The starting design was an antibody Fv against the YcgL domain-containing protein CKO_01183. It sat mainly on the target's strands, reaching into neighboring loops.

Target: MFCVIYRSSKRDQTYLYVEKKDDFSRVPEDLMKGFGQPTLAMILPLDGRKKLVNADLEKVKQALTDQGYYLQLPPPPEDLLKQHLSAPGENKPDAKS

Starting design: VH: QVQLQQSGPELVKPGASVKISCKASGYTITSHSDSWVKQRPGEGPEWIGRIFPGLGLTSSTGKFKDKATLTADKSSNTAYIHLSSLTSEDSAVYFCARQVLPDSPTYWGQGTTLTVSS VL: DIQMTQSPASLSASVGEAVTITCRLSENIEDYLAWYQQKQGKSPQLLVYRATKLEEGVPSRFSGSGSGTQFSLKINSLQPEDFGTYYCQHYLLDPETFGGGTKLEIK

Numbering is sequential along each chain. The structures, and all gains, losses and ties in binding, were computed rather than measured.

Heavy-chain Phe52 and Leu55 in CDR-H2 lay against target Tyr15, while light-chain Leu92 and Leu93 in CDR-L3 covered target Ile43. In CDR-L1, light-chain Glu30 formed a salt bridge with target Lys21, and light-chain Tyr32 hydrogen-bonded to the same lysine.

For the variant with heavy-chain Phe52→Lys, Gly54→Val and Leu101→Ile plus light-chain Leu93→Phe, predicted affinity declined. It could not be placed reliably, so its contacts were unknown. Putting a charge where the phenylalanine had met target Tyr15 and Ala41 was one possible cause.

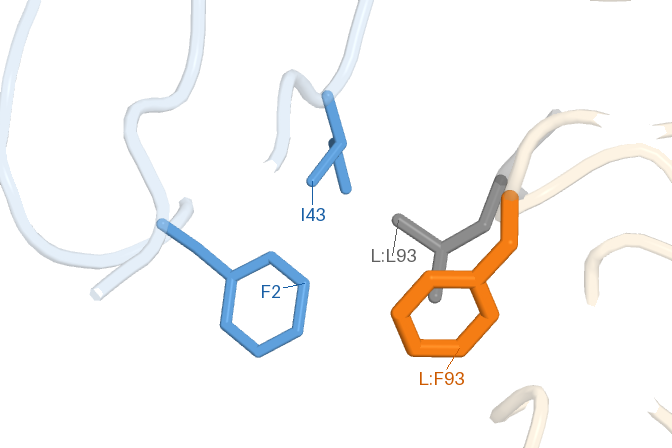
Light-chain Leu93→Phe overlaid on the earlier pose near target Phe2 and Ile43, with the old side chain gray, the new one orange and target residues blue. The close-ups each come from a single predicted structure, whose polar contacts are dashed; the text goes by what most predictions agree on, which may be fewer bonds.

Swapping in heavy-chain Phe52→Ile alone left an about equally good predicted binder. The pose shifted, and the isoleucine met target Met42 instead of Tyr15 and Ala41, while heavy-chain Thr30 lost its backbone hydrogen bond to target Tyr15. One hydrophobic contact seemed to replace another, and the starting design remained the working design.

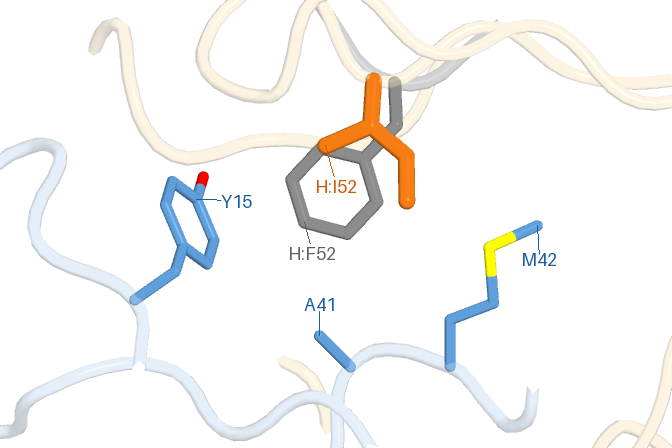
Heavy-chain Phe52→Ile near target Tyr15, Ala41 and Met42.

Relative to the working design, heavy-chain Phe52→Tyr with light-chain Tyr32→Phe, Leu92→Tyr and Asp94→Gln weakened the modelled interaction. No dependable pose emerged. Phenylalanine lacks the hydroxyl that light-chain Tyr32 could offer target Lys21, though that loss was not tested separately.

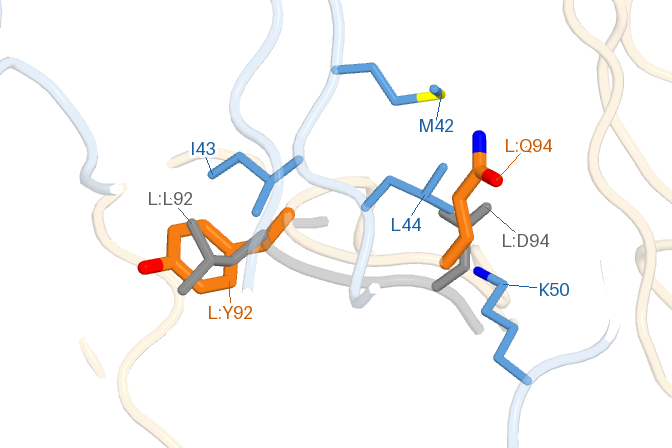
Light-chain Asp94→Gln and Leu92→Tyr near target Met42, Ile43, Leu44 and Lys50.

For heavy-chain Thr58→Ile and Ser59→Arg, predicted binding was steady. These CDR-H2 positions stayed peripheral, the isoleucine grazing target Val53 and the arginine target Leu44 and Pro45. Heavy-chain Leu57 gained target Met42, but light-chain Asp94 lost its backbone hydrogen bond to target Lys50. Neither change was kept.

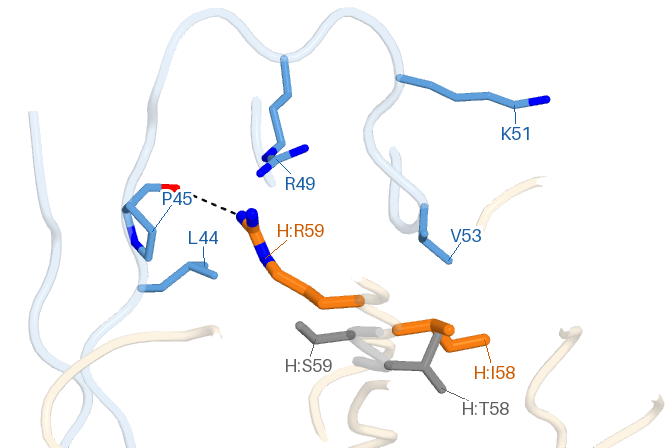
Heavy-chain Ser59→Arg and Thr58→Ile near target Leu44, Pro45, Lys51 and Val53.

With heavy-chain Leu55→Tyr, Ser59→Asp and Leu101→Gly plus light-chain Tyr32→Leu, computed affinity fell. The placement was uncertain. A larger ring may have fitted poorly where the leucine had met target Ile5 and Tyr15, and the tyrosine that bonded to target Lys21 was also gone.

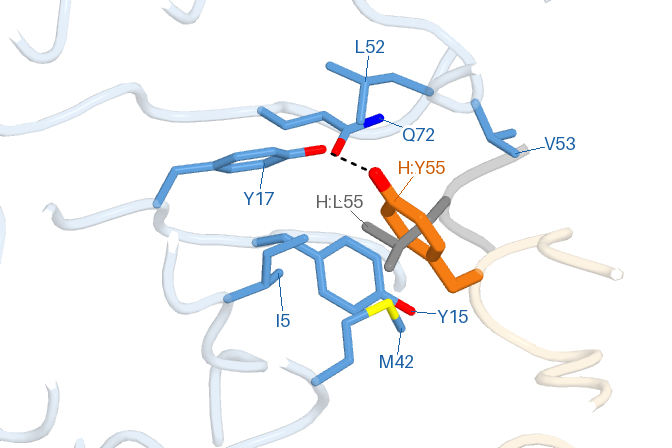
Heavy-chain Leu55→Tyr near target Ile5, Tyr15 and Tyr17.

Introducing heavy-chain Phe52→Leu and Leu55→Val with light-chain Glu30→Leu and Leu92→Ile left a weaker predicted binder. Its pose was unresolved. The changes shrank the side chains against target Tyr15 and removed the acid paired with target Lys21, either of which could have mattered.

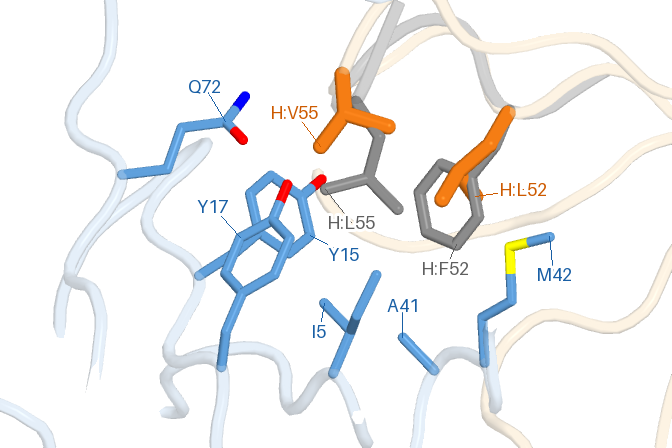
Heavy-chain Leu55→Val and Phe52→Leu overlaid on the earlier pose near target Ile5, Tyr15 and Ala41.

Light-chain Asp94→Tyr alone made the predicted interaction weaker. The aspartate had made a backbone hydrogen bond with target Lys50, and the variant had no trustworthy pose. A bulky, neutral ring perhaps suited this lysine-rich loop less than a small acid did.

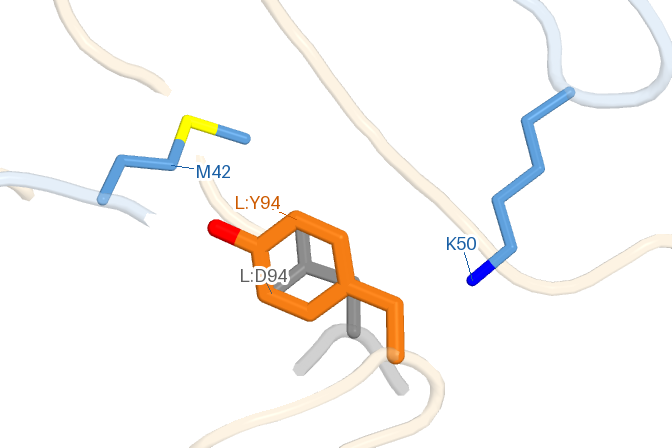
Light-chain Asp94→Tyr overlaid on the earlier pose near target Met42 and Lys50.

For heavy-chain His32→Glu and Leu55→Lys, modelled binding was lower. Again, the binder could not be positioned with confidence. The CDR-H1 histidine had only brushed target Arg7, so I would suspect the charge introduced beside target Ile5 and Tyr15, although the pair was not separated.

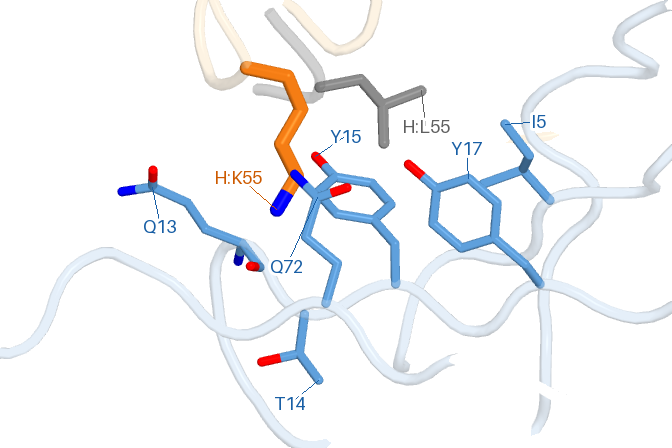
Heavy-chain Leu55→Lys overlaid on the earlier pose near target Ile5 and Tyr15.

For the heavy-chain Thr58→Trp variant, predicted affinity held steady. The ring rested on target Lys51, which the threonine had only skimmed. As the pose moved, heavy-chain Leu57 reached target Leu52 and light-chain Asp94 lost its bond to target Lys50. These effects may have cancelled, and the change was dropped.

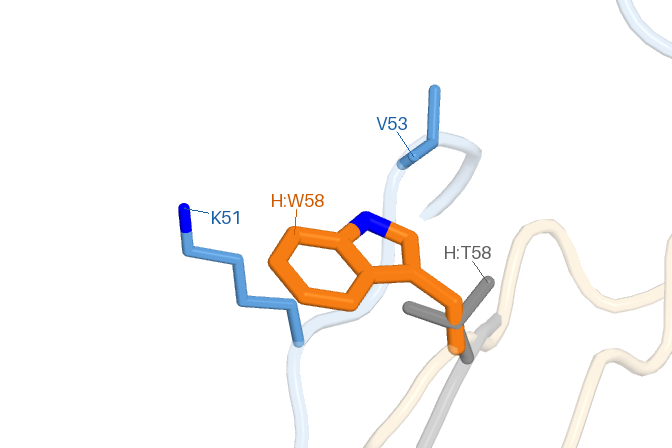
Heavy-chain Thr58→Trp near target Lys51 and Val53.

Swapping in heavy-chain Leu57→Tyr left a stronger predicted binder. The leucine had rested on target Asn54, whereas the tyrosine, in a shifted pose, lay against target Met42, Leu44, Lys50 and Leu52. Its broad ring probably covered this largely hydrophobic patch better.

The surrounding CDR-H2 loop gained hydrogen bonds too: heavy-chain Gly54 to target Asn54 and heavy-chain Gly56 to target Val53, both involving backbone, and heavy-chain Ser59 to target Lys50. Light-chain Asp94 lost its bond to that lysine. This variant became the working design.

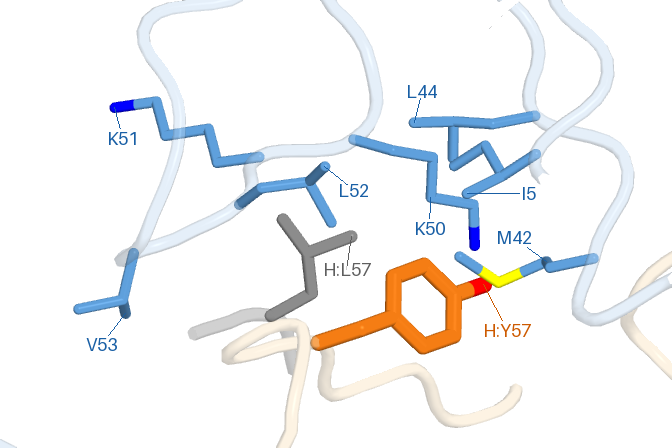
Heavy-chain Leu57→Tyr near target Met42, Leu44, Lys50 and Leu52.

Against that design, heavy-chain Phe52→Tyr, Pro53→Lys, Ser59→Ile and Leu101→Tyr made the modelled interaction far weaker. No credible pose remained. Isoleucine could not supply the serine's hydroxyl for bonding to target Lys50, and removing the proline may have loosened CDR-H2, but neither was isolated.

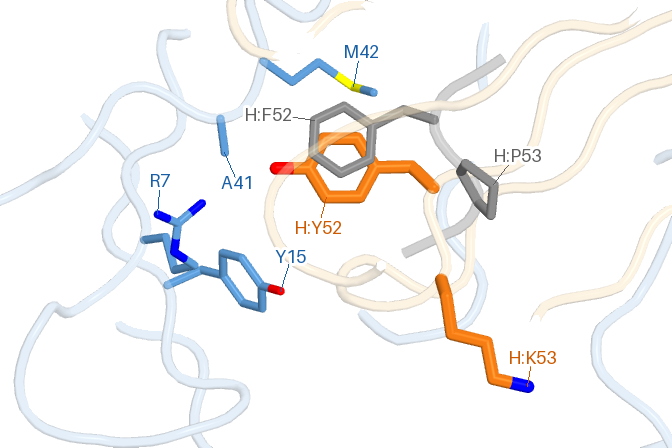
Heavy-chain Phe52→Tyr and Pro53→Lys near target Arg7, Tyr15, Ala41 and Met42.

For light-chain Leu92→Tyr and Leu93→Ile, predicted binding was higher. Both still covered target Ile43, and the isoleucine kept target Phe2 while adding Pro45. Heavy-chain Phe52 gained target Met42, though heavy-chain Gly54 lost its hydrogen bond. Fuller coverage of nonpolar surface plausibly explained the gain, and both changes were kept.

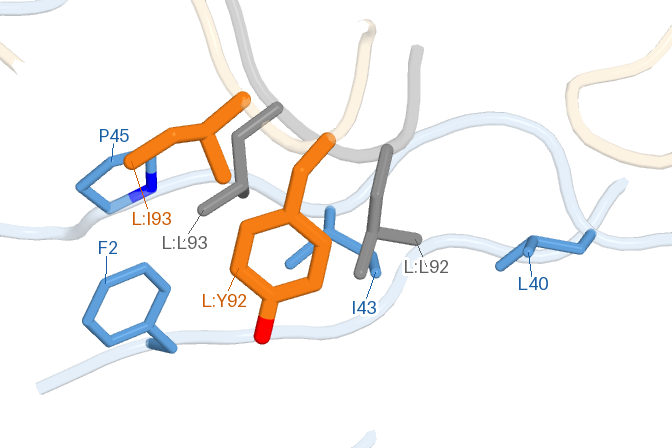
Light-chain Leu93→Ile and Leu92→Tyr near target Phe2, Ile43 and Pro45.

With heavy-chain Ile29→Tyr, Ser31→Gly and Leu101→Ile, computed affinity improved. In CDR-H1, position 29 had no consistent target contact before or after, and the glycine touched target Arg7 more lightly than the serine had. In CDR-H3, the isoleucine met target Thr39 just as the leucine had. Heavy-chain Gly54 regained its bond to target Asn54, but otherwise the contacts explained little. All three changes were carried forward.

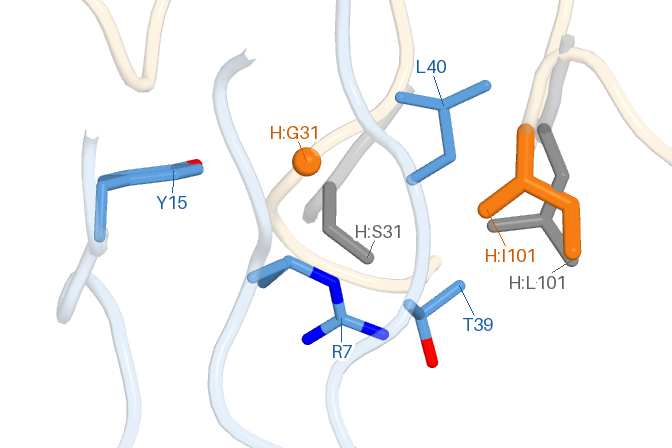
Heavy-chain Leu101→Ile and Ser31→Gly near target Arg7, Tyr15 and Thr39.

Putting in heavy-chain Gly54→Ala and Tyr57→Val left a weaker predicted binder. The alanine met target Tyr15 and made a backbone hydrogen bond with target Gln72 instead of Asn54. The valine kept target Met42 and Leu44 but lost Lys50 and Leu52, presumably for lack of reach. The pose shifted, CDR-H3 lost contact with target Thr39 and Ala41, and light-chain Tyr32 lost its bond to target Lys21.

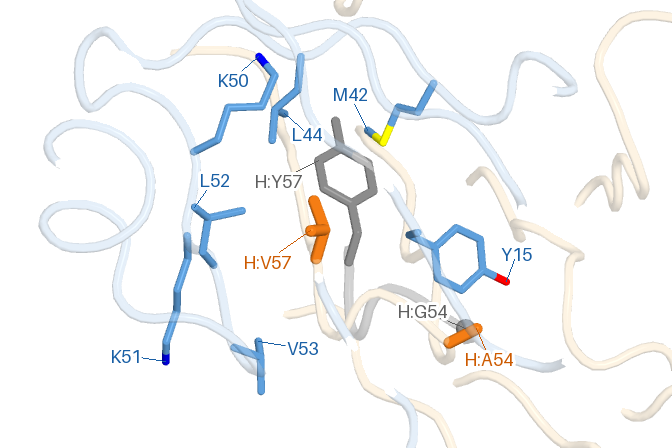
Heavy-chain Tyr57→Val and Gly54→Ala near target Tyr15, Met42, Leu44 and Leu52.

Heavy-chain Phe52→Met, Gly54→Phe and Gly56→Glu with light-chain Asp94→Glu made the predicted interaction much weaker. The methionine preserved contact with target Ala41 and Met42, the new phenylalanine met target Gln13 and Tyr15, and light-chain Glu94 made a backbone hydrogen bond with target Lys50. However, the glycines' bonds to target Asn54 and Val53 vanished, as did the bond from light-chain Tyr32 to target Lys21. Large side chains may have disturbed the close backbone approach of CDR-H2.

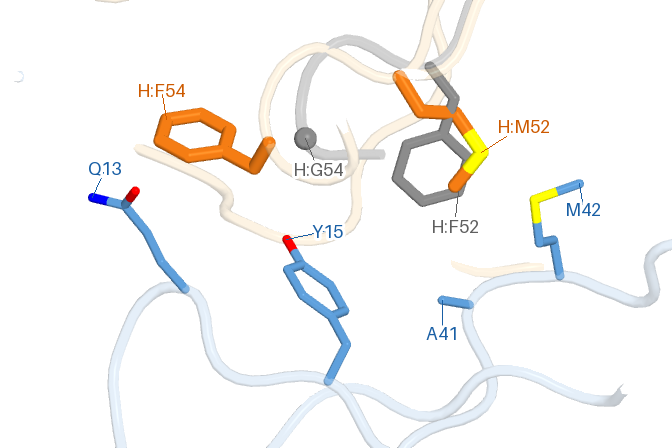
Heavy-chain Phe52→Met and Gly54→Phe near target Gln13, Tyr15, Ala41 and Met42.

For heavy-chain Gly54→Ala and Leu55→Ile with light-chain Ile29→Val and Thr52→Ser, modelled binding was higher. The alanine again met target Tyr15 and traded the bond to target Asn54 for one to Gln72. The isoleucine kept target Tyr15 but lost Ile5. The light-chain changes, in CDR-L1 and CDR-L2, made no lasting target contact, although light-chain Arg50 no longer sat near the like charge of target Lys21.

All four entered the working design. None could be credited alone, but the alanine's presence here suggested that the valine had been the liability in their earlier pairing.

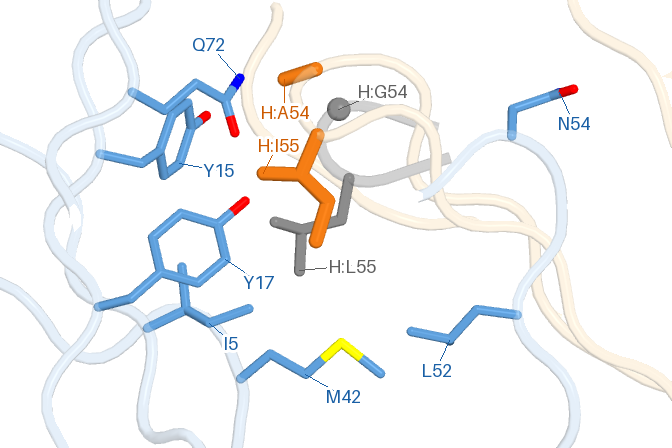
Heavy-chain Leu55→Ile and Gly54→Ala near target Ile5, Tyr15, Asn54 and Gln72.

For the variant with heavy-chain Tyr57→Val, Thr58→Ala and Pro102→Lys, predicted affinity declined. In a shifted pose, the valine kept target Leu44 but lost Met42 and Leu52, and the alanine gave up the threonine's contact with target Val53. The CDR-H3 lysine retained target Leu40 and Ala41 and added a backbone hydrogen bond to the former. That and new contacts elsewhere apparently did not offset the thinner coverage by CDR-H2.

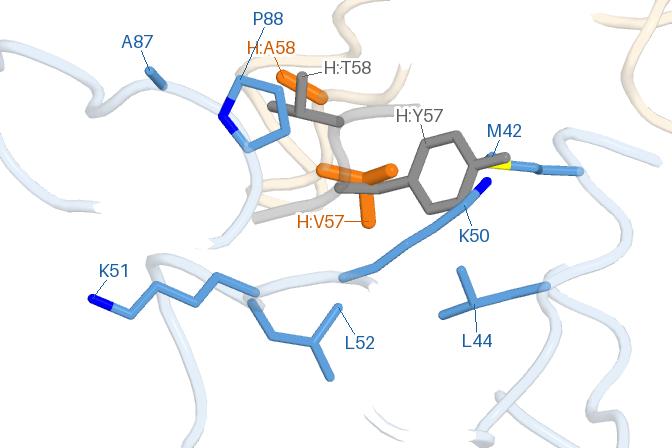
Heavy-chain Tyr57→Val and Thr58→Ala near target Met42, Leu44 and Leu52, with the old binder overlaid on the new pose.

Swapping in heavy-chain Phe52→Trp, Ile55→Leu and Tyr57→Gln with light-chain Tyr32→Phe left a far weaker predicted binder. It had no reliable placement. A polar amide replaced the ring over target Met42, Leu44 and Leu52, and the hydroxyl available to target Lys21 disappeared, so more than one anchor may have been lost.

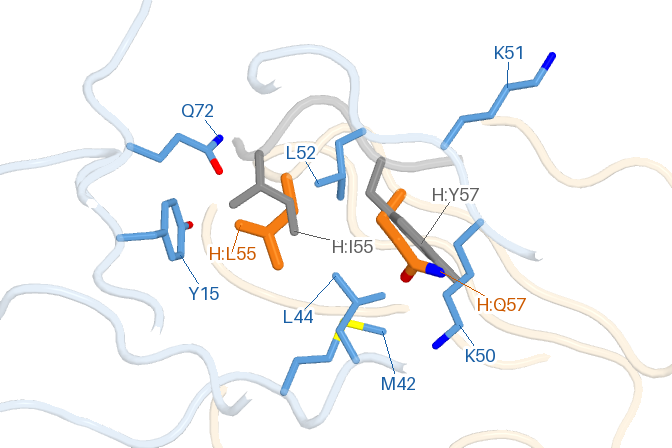
Heavy-chain Ile55→Leu and Tyr57→Gln near target Tyr15, Met42, Leu44 and Leu52.

The best design overall carried heavy-chain Ile29→Tyr, Ser31→Gly, Gly54→Ala, Leu55→Ile, Leu57→Tyr and Leu101→Ile, with light-chain Ile29→Val, Thr52→Ser, Leu92→Tyr and Leu93→Ile. It was predicted to bind far better than the start, with a confidently modelled interface.

Final design: VH: QVQLQQSGPELVKPGASVKISCKASGYTYTGHSDSWVKQRPGEGPEWIGRIFPAIGYTSSTGKFKDKATLTADKSSNTAYIHLSSLTSEDSAVYFCARQVIPDSPTYWGQGTTLTVSS VL: DIQMTQSPASLSASVGEAVTITCRLSENVEDYLAWYQQKQGKSPQLLVYRASKLEEGVPSRFSGSGSGTQFSLKINSLQPEDFGTYYCQHYYIDPETFGGGTKLEIK

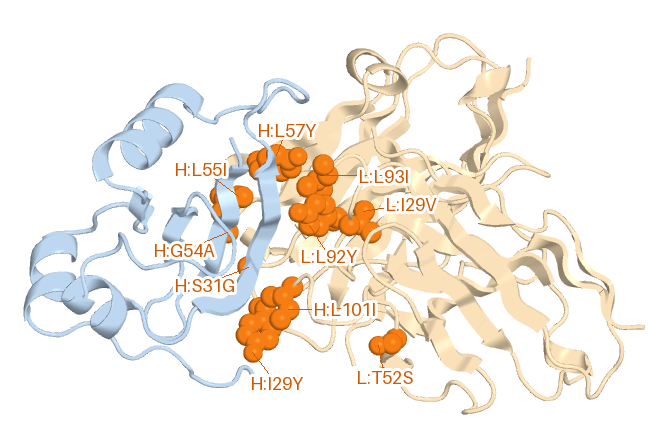
The final complex, with the target pale blue, the binder pale orange and side chains that differ from the start as orange spheres.

Above all, the predictions favored tyrosine at heavy-chain 57 over target Met42, Leu44 and Leu52, the only gain traced to a single change. Around it they favored a hydrophobic side chain at heavy-chain 52 by target Ala41 and Met42, a small residue at heavy-chain 54 and an aliphatic one at 55 by target Tyr15, and glycine at heavy-chain 56. Heavy-chain Ile101 and Pro102 covered target Thr39 through Ala41, and light-chain Tyr92 and Ile93 together suited the surface around target Ile43 and Pro45.

For the target's basic residues, the predictions favored polar partners: light-chain Glu30 and Tyr32 at target Lys21, light-chain Glu27 in a salt bridge with target Arg49, and light-chain Asp94 by target Lys50. They argued against tyrosine at light-chain 94. Less certainly, since those changes came in groups, they also argued against shrinking heavy-chain Tyr57, putting lysine at heavy-chain 52 or 55, crowding heavy-chain 54 and 56, or removing the light-chain partners of target Lys21.